A glutamate on a helix, with a lysine one turn before it and another glutamate one turn after, marks this site on Sesquipedalian from Anaeramoeba flamelloides. The binder is a nanobody that meets this helix and the neighboring strands. Every structure and outcome here comes from computational prediction, with nothing measured in an experiment.

Target sequence: MSQQTKTKTKNETKTKEGYLFRKKVIGWKKNYFCLNGVNLTFYESRENKKLLGTIDISEAHMLPETDEKNSKHSFILTLHLPGGKSIKVSTDTQFNRDLWMKHIEENQEQTSEEN

Starting nanobody: QVQLQESGGGLVQAGGSLRLSCAASGRTDELKRIGWFRKAPGKEREFVAAIRLPSGGKYYADSVKGRFAFSRDNAKNTVYLQMNSLKPEDTAVYYCVAYYYIRYDEGLPVFKFYWGQGTQVTVSS

Computed backbone of the complex, before any changes:
Amino acid sequence: MSQQTKTKTKNETKTKEGYLFRKKVIGWKKNYFCLNGVNLTFYESRENKKLLGTIDISEAHMLPETDEKNSKHSFILTLHLPGGKSIKVSTDTQFNRDLWMKHIEENQEQTSEEN
Amino acid sequence: QVQLQESGGGLVQAGGSLRLSCAASGRTDELKRIGWFRKAPGKEREFVAAIRLPSGGKYYADSVKGRFAFSRDNAKNTVYLQMNSLKPEDTAVYYCVAYYYIRYDEGLPVFKFYWGQGTQVTVSS
């Protein structure tokens, strides 16, 4: 009765999970982010899933930036949300930042077609 | 690979209108979004409006909904931002922005992000 890890090959469940640095008033905080459909939820950590917030990314507009002077937070992604709100996250690799952008874009496109 | 040229900025009195244009050249058939950001002195860049090119869906910041309208010409190489009922708070440099992601040979995604030079919009009271 072992389960295979192949059940999420279609777009029926559009998920991505991982750590991102979230911009605070001063500095950055490492938090565990979960994208499921258009809901981007973030927690204290993977092990301690204390909920910190949930963001609806359906109408988000992404703005990527690079801070070459900050090796730990070099690759920045700002999500501009309705109501003038934004959330800013960062990664230490361009690949990871761009992979998050790809998943967000794909989930936005899927939701747009269904509505 | 993509070049953006804005036009249509200027000085207008409050309540007036302006129409911004952004002409895109180069490999425009691969774009995912084209839109507008603005930058006022002492403020961070602010999203204004965008269009998703695969679907044509249009998105607006809450501060401009109902006053600004995004459109494209039939050739898909020029987008417009019609700005009505302008307020002094709309004063900024407006940037046309476009992006797409590049297919990697080995699966590394990269988003390419292009900025225009900016066009000044000044709304006097």

Residues are numbered sequentially along each chain, not by an antibody scheme.

## Trial 1: V110N

Binder V110, in CDR3, only grazes target Q94 and D98. What does the polar substitution V110N do?

Predicted affinity is about the same, so valine stays. The asparagine finds no steady partner, and binder R52 loses its hydrogen bond to target Q108. Position 110 seems to contribute little directly.

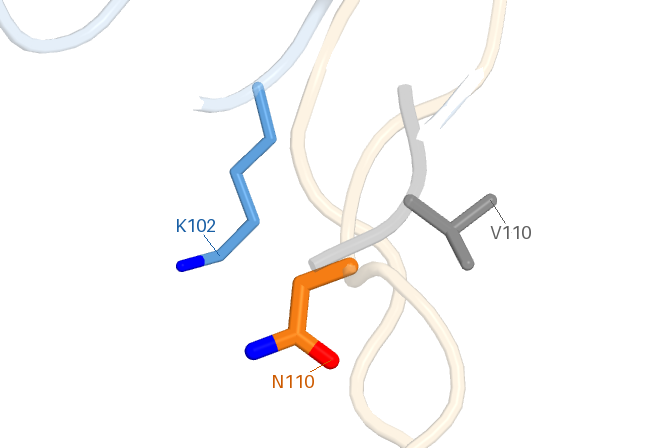
V110N near target K102, with the old binder laid onto the new pose, the old side chain gray, the new one orange and the target blue. Here and below, any dashes link polar atoms that lie close in one sampled model; the discussion ignores those that don't recur across predictions.

## Trial 2: K32D/Y99I

Binder K32 in CDR1 brushes target E105 and E109, while Y99 in CDR3 brushes target M62 and E105. How does K32D/Y99I fare?

It ranks worse and is dropped. No reliable pose emerges. Aspartate may repel the glutamates, or the tyrosine ring may be missed, but the effects cannot be separated.

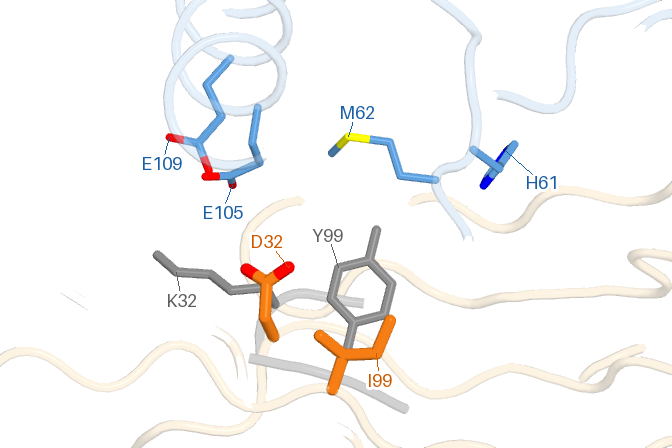
K32D/Y99I with target H61, M62, E105 and E109.

## Trial 3: R103Y/L108R

In CDR3, R103 has no lasting contact and L108 rests against target F95. What follows from R103Y/L108R?

The pair is predicted to strengthen binding and is carried forward. Binder Y103 lies against target K102, while R108 still meets target F95. A ring suits lysine's hydrocarbon stem, though either substitution could be responsible.

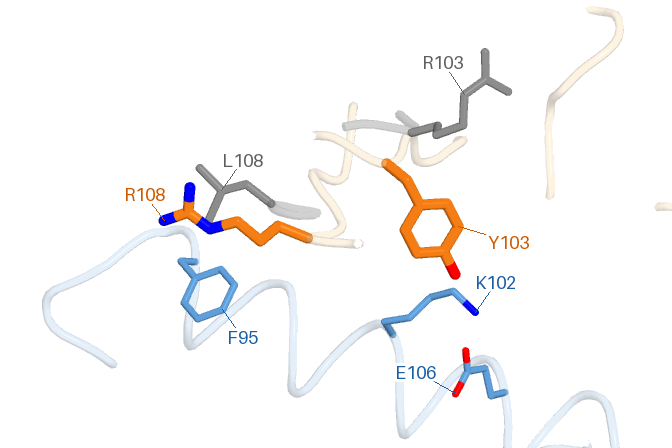
R103Y/L108R with target F95, K102 and E106.

## Trial 4: G57R

Binder G57, in CDR2, makes no steady target contact. Does adding a long side chain with G57R matter?

Predicted affinity is higher, and R57 joins the best design so far. It only skims target S112 and N115. Its reach may help, but such faint contacts hardly explain the gain.

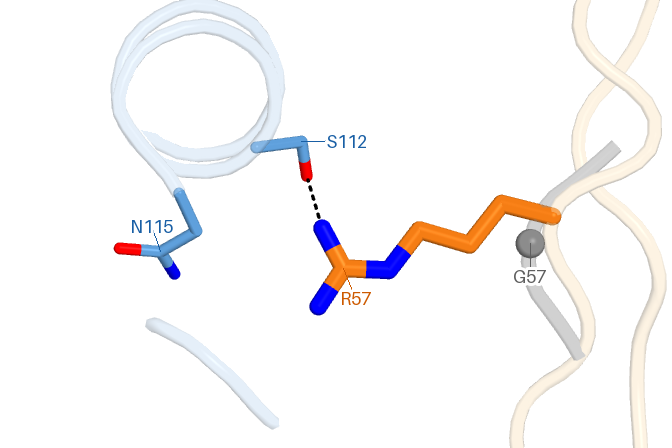
G57R with target S112 and N115.

## Trial 5: L31I

In CDR1, L31 has no regular partner on the target. What happens when L31I moves its branch point?

The design ranks worse, so leucine stays. Isoleucine finds no partner either, yet binder R33 loses its hydrogen bond to target H61, and binder F113 leaves target M101. An indirect effect through loop shape is plausible.

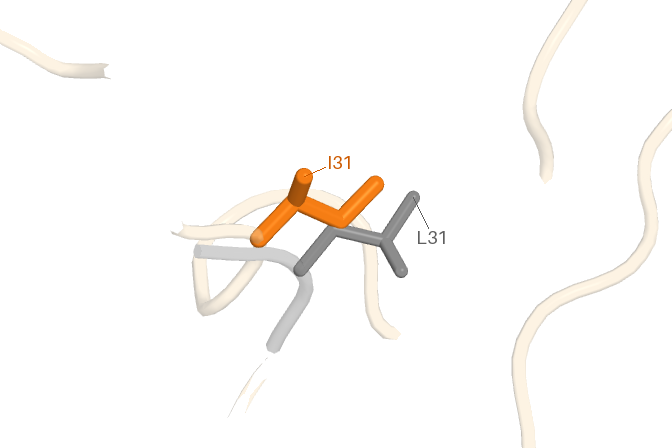
L31I, with no target residue close enough to draw.

## Trial 6: K112N

Binder K112, in CDR3, also lacks a steady contact. What comes of removing its charge with K112N?

The substitution is predicted to diminish binding and is discarded. N112 does not engage the target. Binder R52 trades salt bridges with target E105 and E109 for hydrogen bonds to target Q108 and S112, so the cost may arise at a distance.

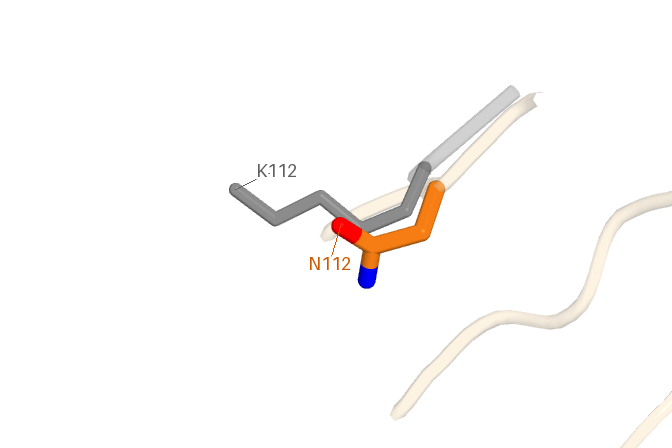
K112N, with no target residue near enough to show.

## Trial 7: F111Y/F113P

In CDR3, F111 nestles against target D98, M101 and K102, with its backbone hydrogen-bonded to D98. Binder F113 covers target P64 and M101. How does the complex respond to F111Y/F113P?

The pair is predicted to destabilize it greatly and is set aside. No trustworthy pose results. The added hydroxyl may fit poorly, or proline may distort the backbone while removing an aromatic contact.

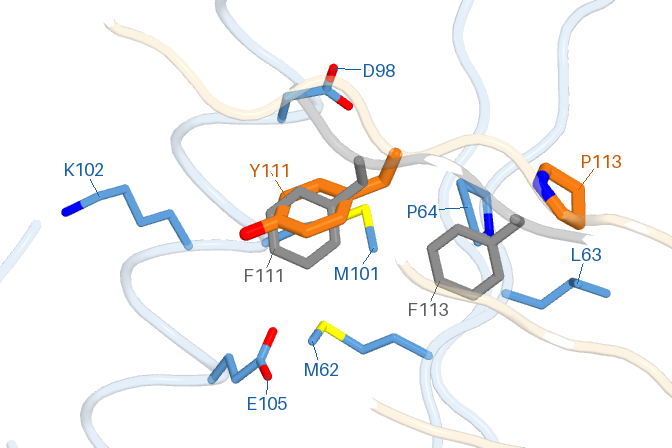
F111Y/F113P with target M62, L63, P64, D98, M101, K102 and E105.

## Trial 8: R57L/P109N

Binder R57 skims target S112 and N115, and P109 in CDR3 sits against target L99 and K102. Where does R57L/P109N rank?

It ranks worse than the best design so far. L57 grazes target S112, and N109 only brushes the proline's former partners. Looser packing may outweigh new polar contacts elsewhere, although losing the arginine could also count.

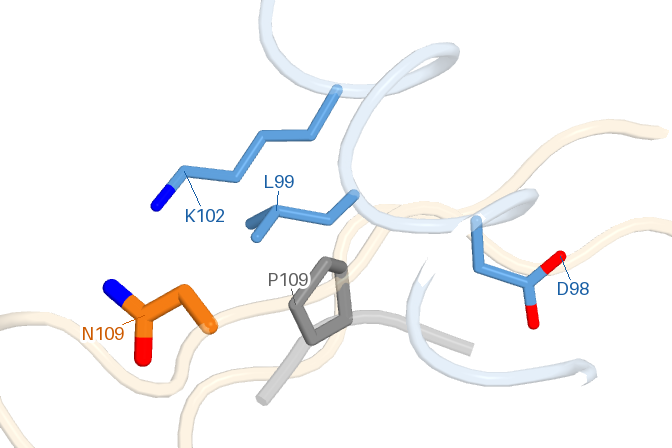
P109N with target D98, L99 and K102.

## Trial 9: P109H

With binder P109 back against target L99 and K102, what does P109H do alone?

Predicted affinity is lower, and proline is retained. Histidine presses against target K102 and hydrogen-bonds to it, but gives up target L99. Proline's compact, nonpolar ring probably fits better and may steady the loop.

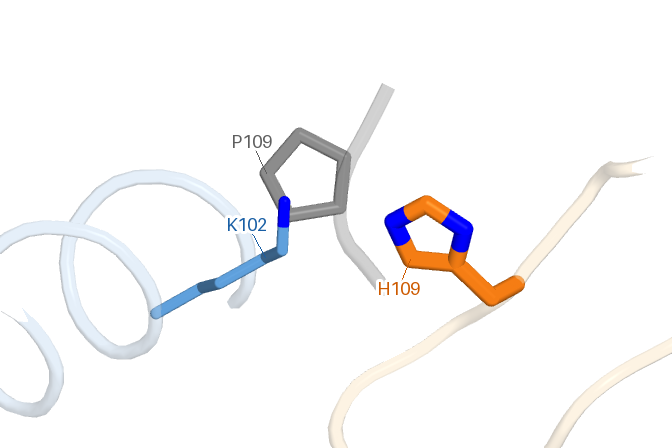
P109H near target K102, with the old binder laid onto the new pose.

## Trial 10: R108S/P109M

Binder R108 leans on target F95, beside the proline's contact with target L99 and K102. What is the effect of R108S/P109M?

It is predicted to weaken binding sharply, and neither substitution is kept. Serine loses touch with the target, methionine holds only target K102, and binder F111 loses its backbone bond to target D98. Together they appear to loosen this stretch of CDR3.

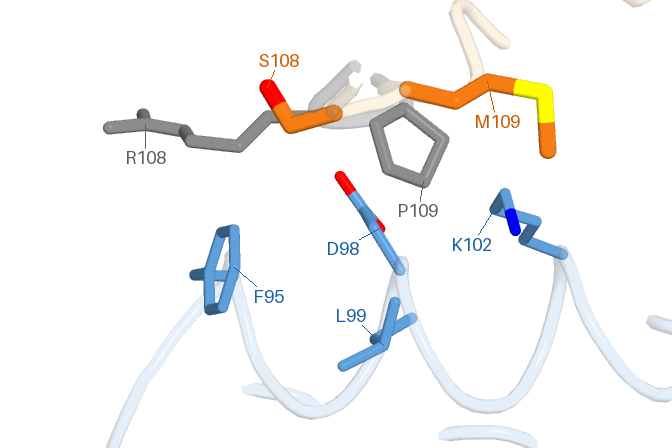
R108S/P109M with target F95, D98, L99 and K102.

## Trial 11: F113I

Binder F113 spans target P64 and M101. What happens when F113I makes it smaller but still hydrophobic?

The design ranks far worse, so phenylalanine remains. Isoleucine keeps target P64 but misses M101, and binder R33 and Y99 lose hydrogen bonds to target H61 and E105, respectively. The ring's reach seems to matter beyond its hydrophobicity.

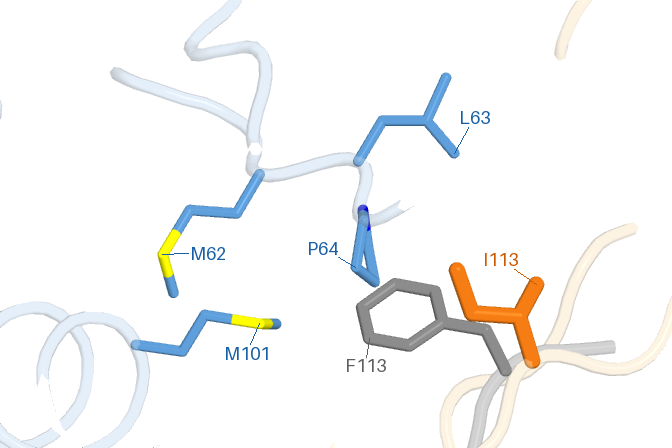
F113I with target M62, L63, P64 and M101.

## Trial 12: R33L

In CDR1, R33 hydrogen-bonds to target H61 and Q108. How does the nonpolar R33L compare?

It ranks about the same and is not adopted. Leucine scarcely reaches target H61, and binder R52 loses its salt bridges to target E105 and E109. These polar links may be worth less than they look.

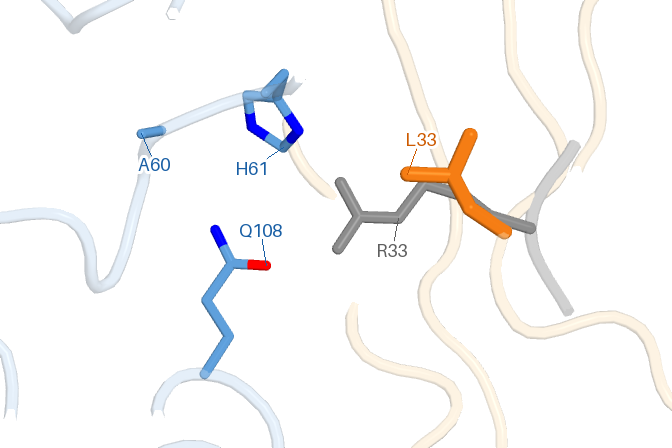
R33L with target A60, H61 and Q108.

## Trial 13: R52F

In CDR2, R52 forms salt bridges with target E105 and E109 and a hydrogen bond to target Q108. What does R52F bring?

It is predicted to boost binding greatly, giving a new best design so far. The ring lies against the same glutamates. Binder R57 now hydrogen-bonds to the backbone of target Q108, while binder Y59 rests on Q108 and bonds to target E109. Exposed salt bridges often yield little because water competes for the charges, so a ring covering the glutamates' carbon stems may seat CDR2 better.

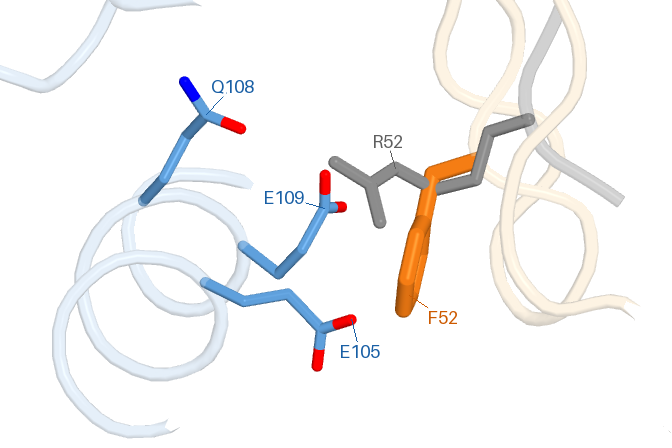
R52F with target E105, Q108 and E109.

## Trial 14: F52K

Binder F52 now covers target E105 and E109. What if F52K puts a positive charge there?

Predicted affinity is much lower, and F52 stays. Lysine touches only target E109, without a salt bridge, and binder R57 and Y59 lose their newly gained contacts. Opposite charge apparently cannot replace the ring's broad surface.

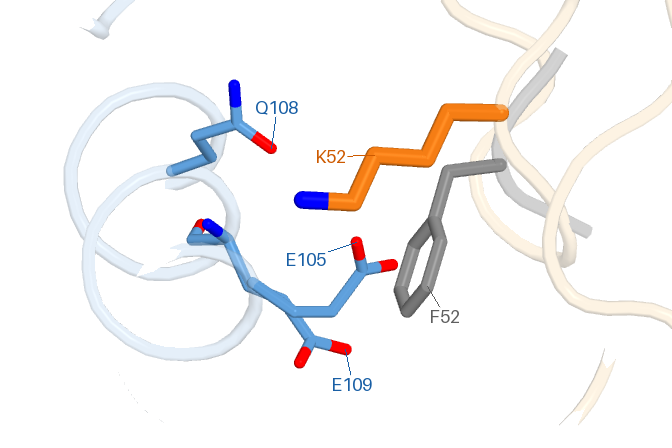
F52K with target E105, Q108 and E109.

## Trial 15: F52I

F52I replaces the same binder ring, over target E105 and E109, with a branched hydrocarbon. How does that fare?

It is predicted to destabilize the complex severely and is rejected. Isoleucine makes no lasting contact, and the same contacts of binder R57 and Y59 disappear. It is probably too short to reach the helix.

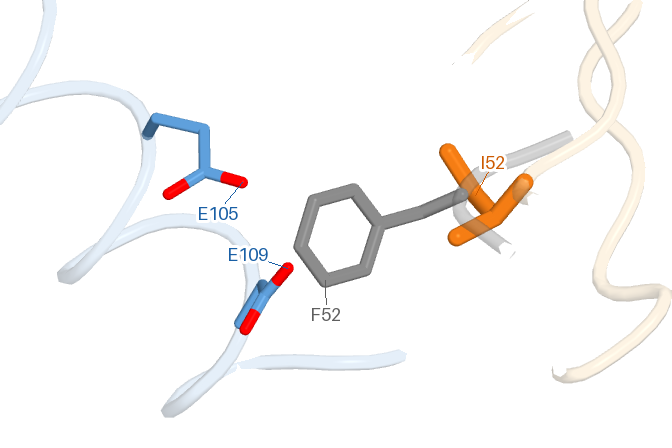
F52I with target E105 and E109.

## Trial 16: F52Y/F111W

Binder F52 meets target E105 and E109, and binder F111 meets target D98, M101 and K102. What results when F52Y/F111W enlarges both aromatics?

The pair ranks far worse and is dropped. Y52 keeps the glutamates, while W111 retains its partners, reaches target E105 and adds a hydrogen bond to the backbone of target D98. Binder Y103 replaces Y101 against target K102. These contacts do not explain the loss, and neither substitution can be singled out.

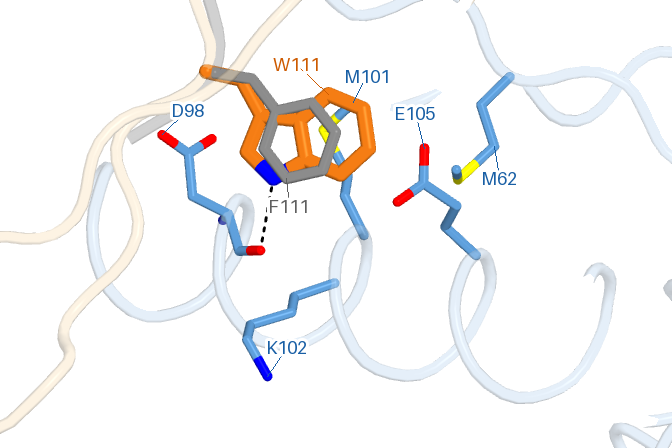
F111W with target M62, D98, M101, K102 and E105.

## The final design and what the target wants

The best design overall carries R52F/G57R/R103Y/L108R. It ranks far better than the start and has a confidently predicted interface.

Final sequence: QVQLQESGGGLVQAGGSLRLSCAASGRTDELKRIGWFRKAPGKEREFVAAIFLPSGRKYYADSVKGRFAFSRDNAKNTVYLQMNSLKPEDTAVYYCVAYYYIYYDEGRPVFKFYWGQGTQVTVSS

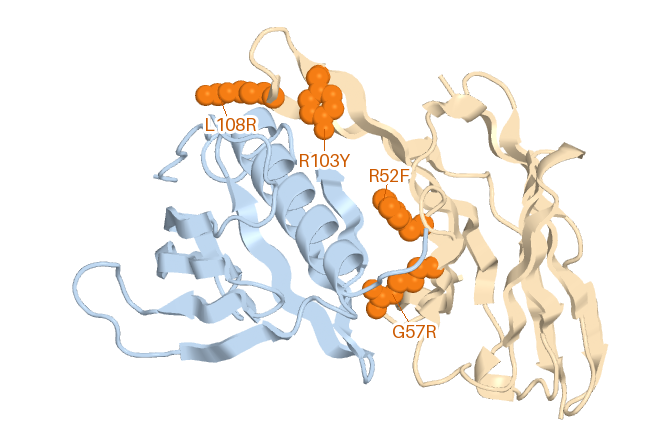
The final complex, with the target pale blue, the binder pale orange and side chains that differ from the start as orange spheres.

The predictions favor aromatic packing, even against charged parts of this target. In CDR2, that means phenylalanine at 52 over target E105 and E109, with R57 and Y59 supplying hydrogen bonds nearby. In CDR3, they favor proline at 109 against target L99 and K102, phenylalanine at 111 against target D98, M101 and K102, and phenylalanine at 113 across target P64 and M101. Binder Y99 and Y101 hydrogen-bond to target E105, while framework F37, R45, F47 and W115 cover the target's strand residues H61, L63 and H80.

Binder positions 33 and 110 tolerate the substitutions tried. The predictions disfavor isoleucine in place of the rings at 52 or 113, a positive charge at 52 despite its acidic neighbors, replacing P109, and enlarging 52 and 111 together. They also favor leaving binder L31 and K112 alone, although neither steadily touches the target.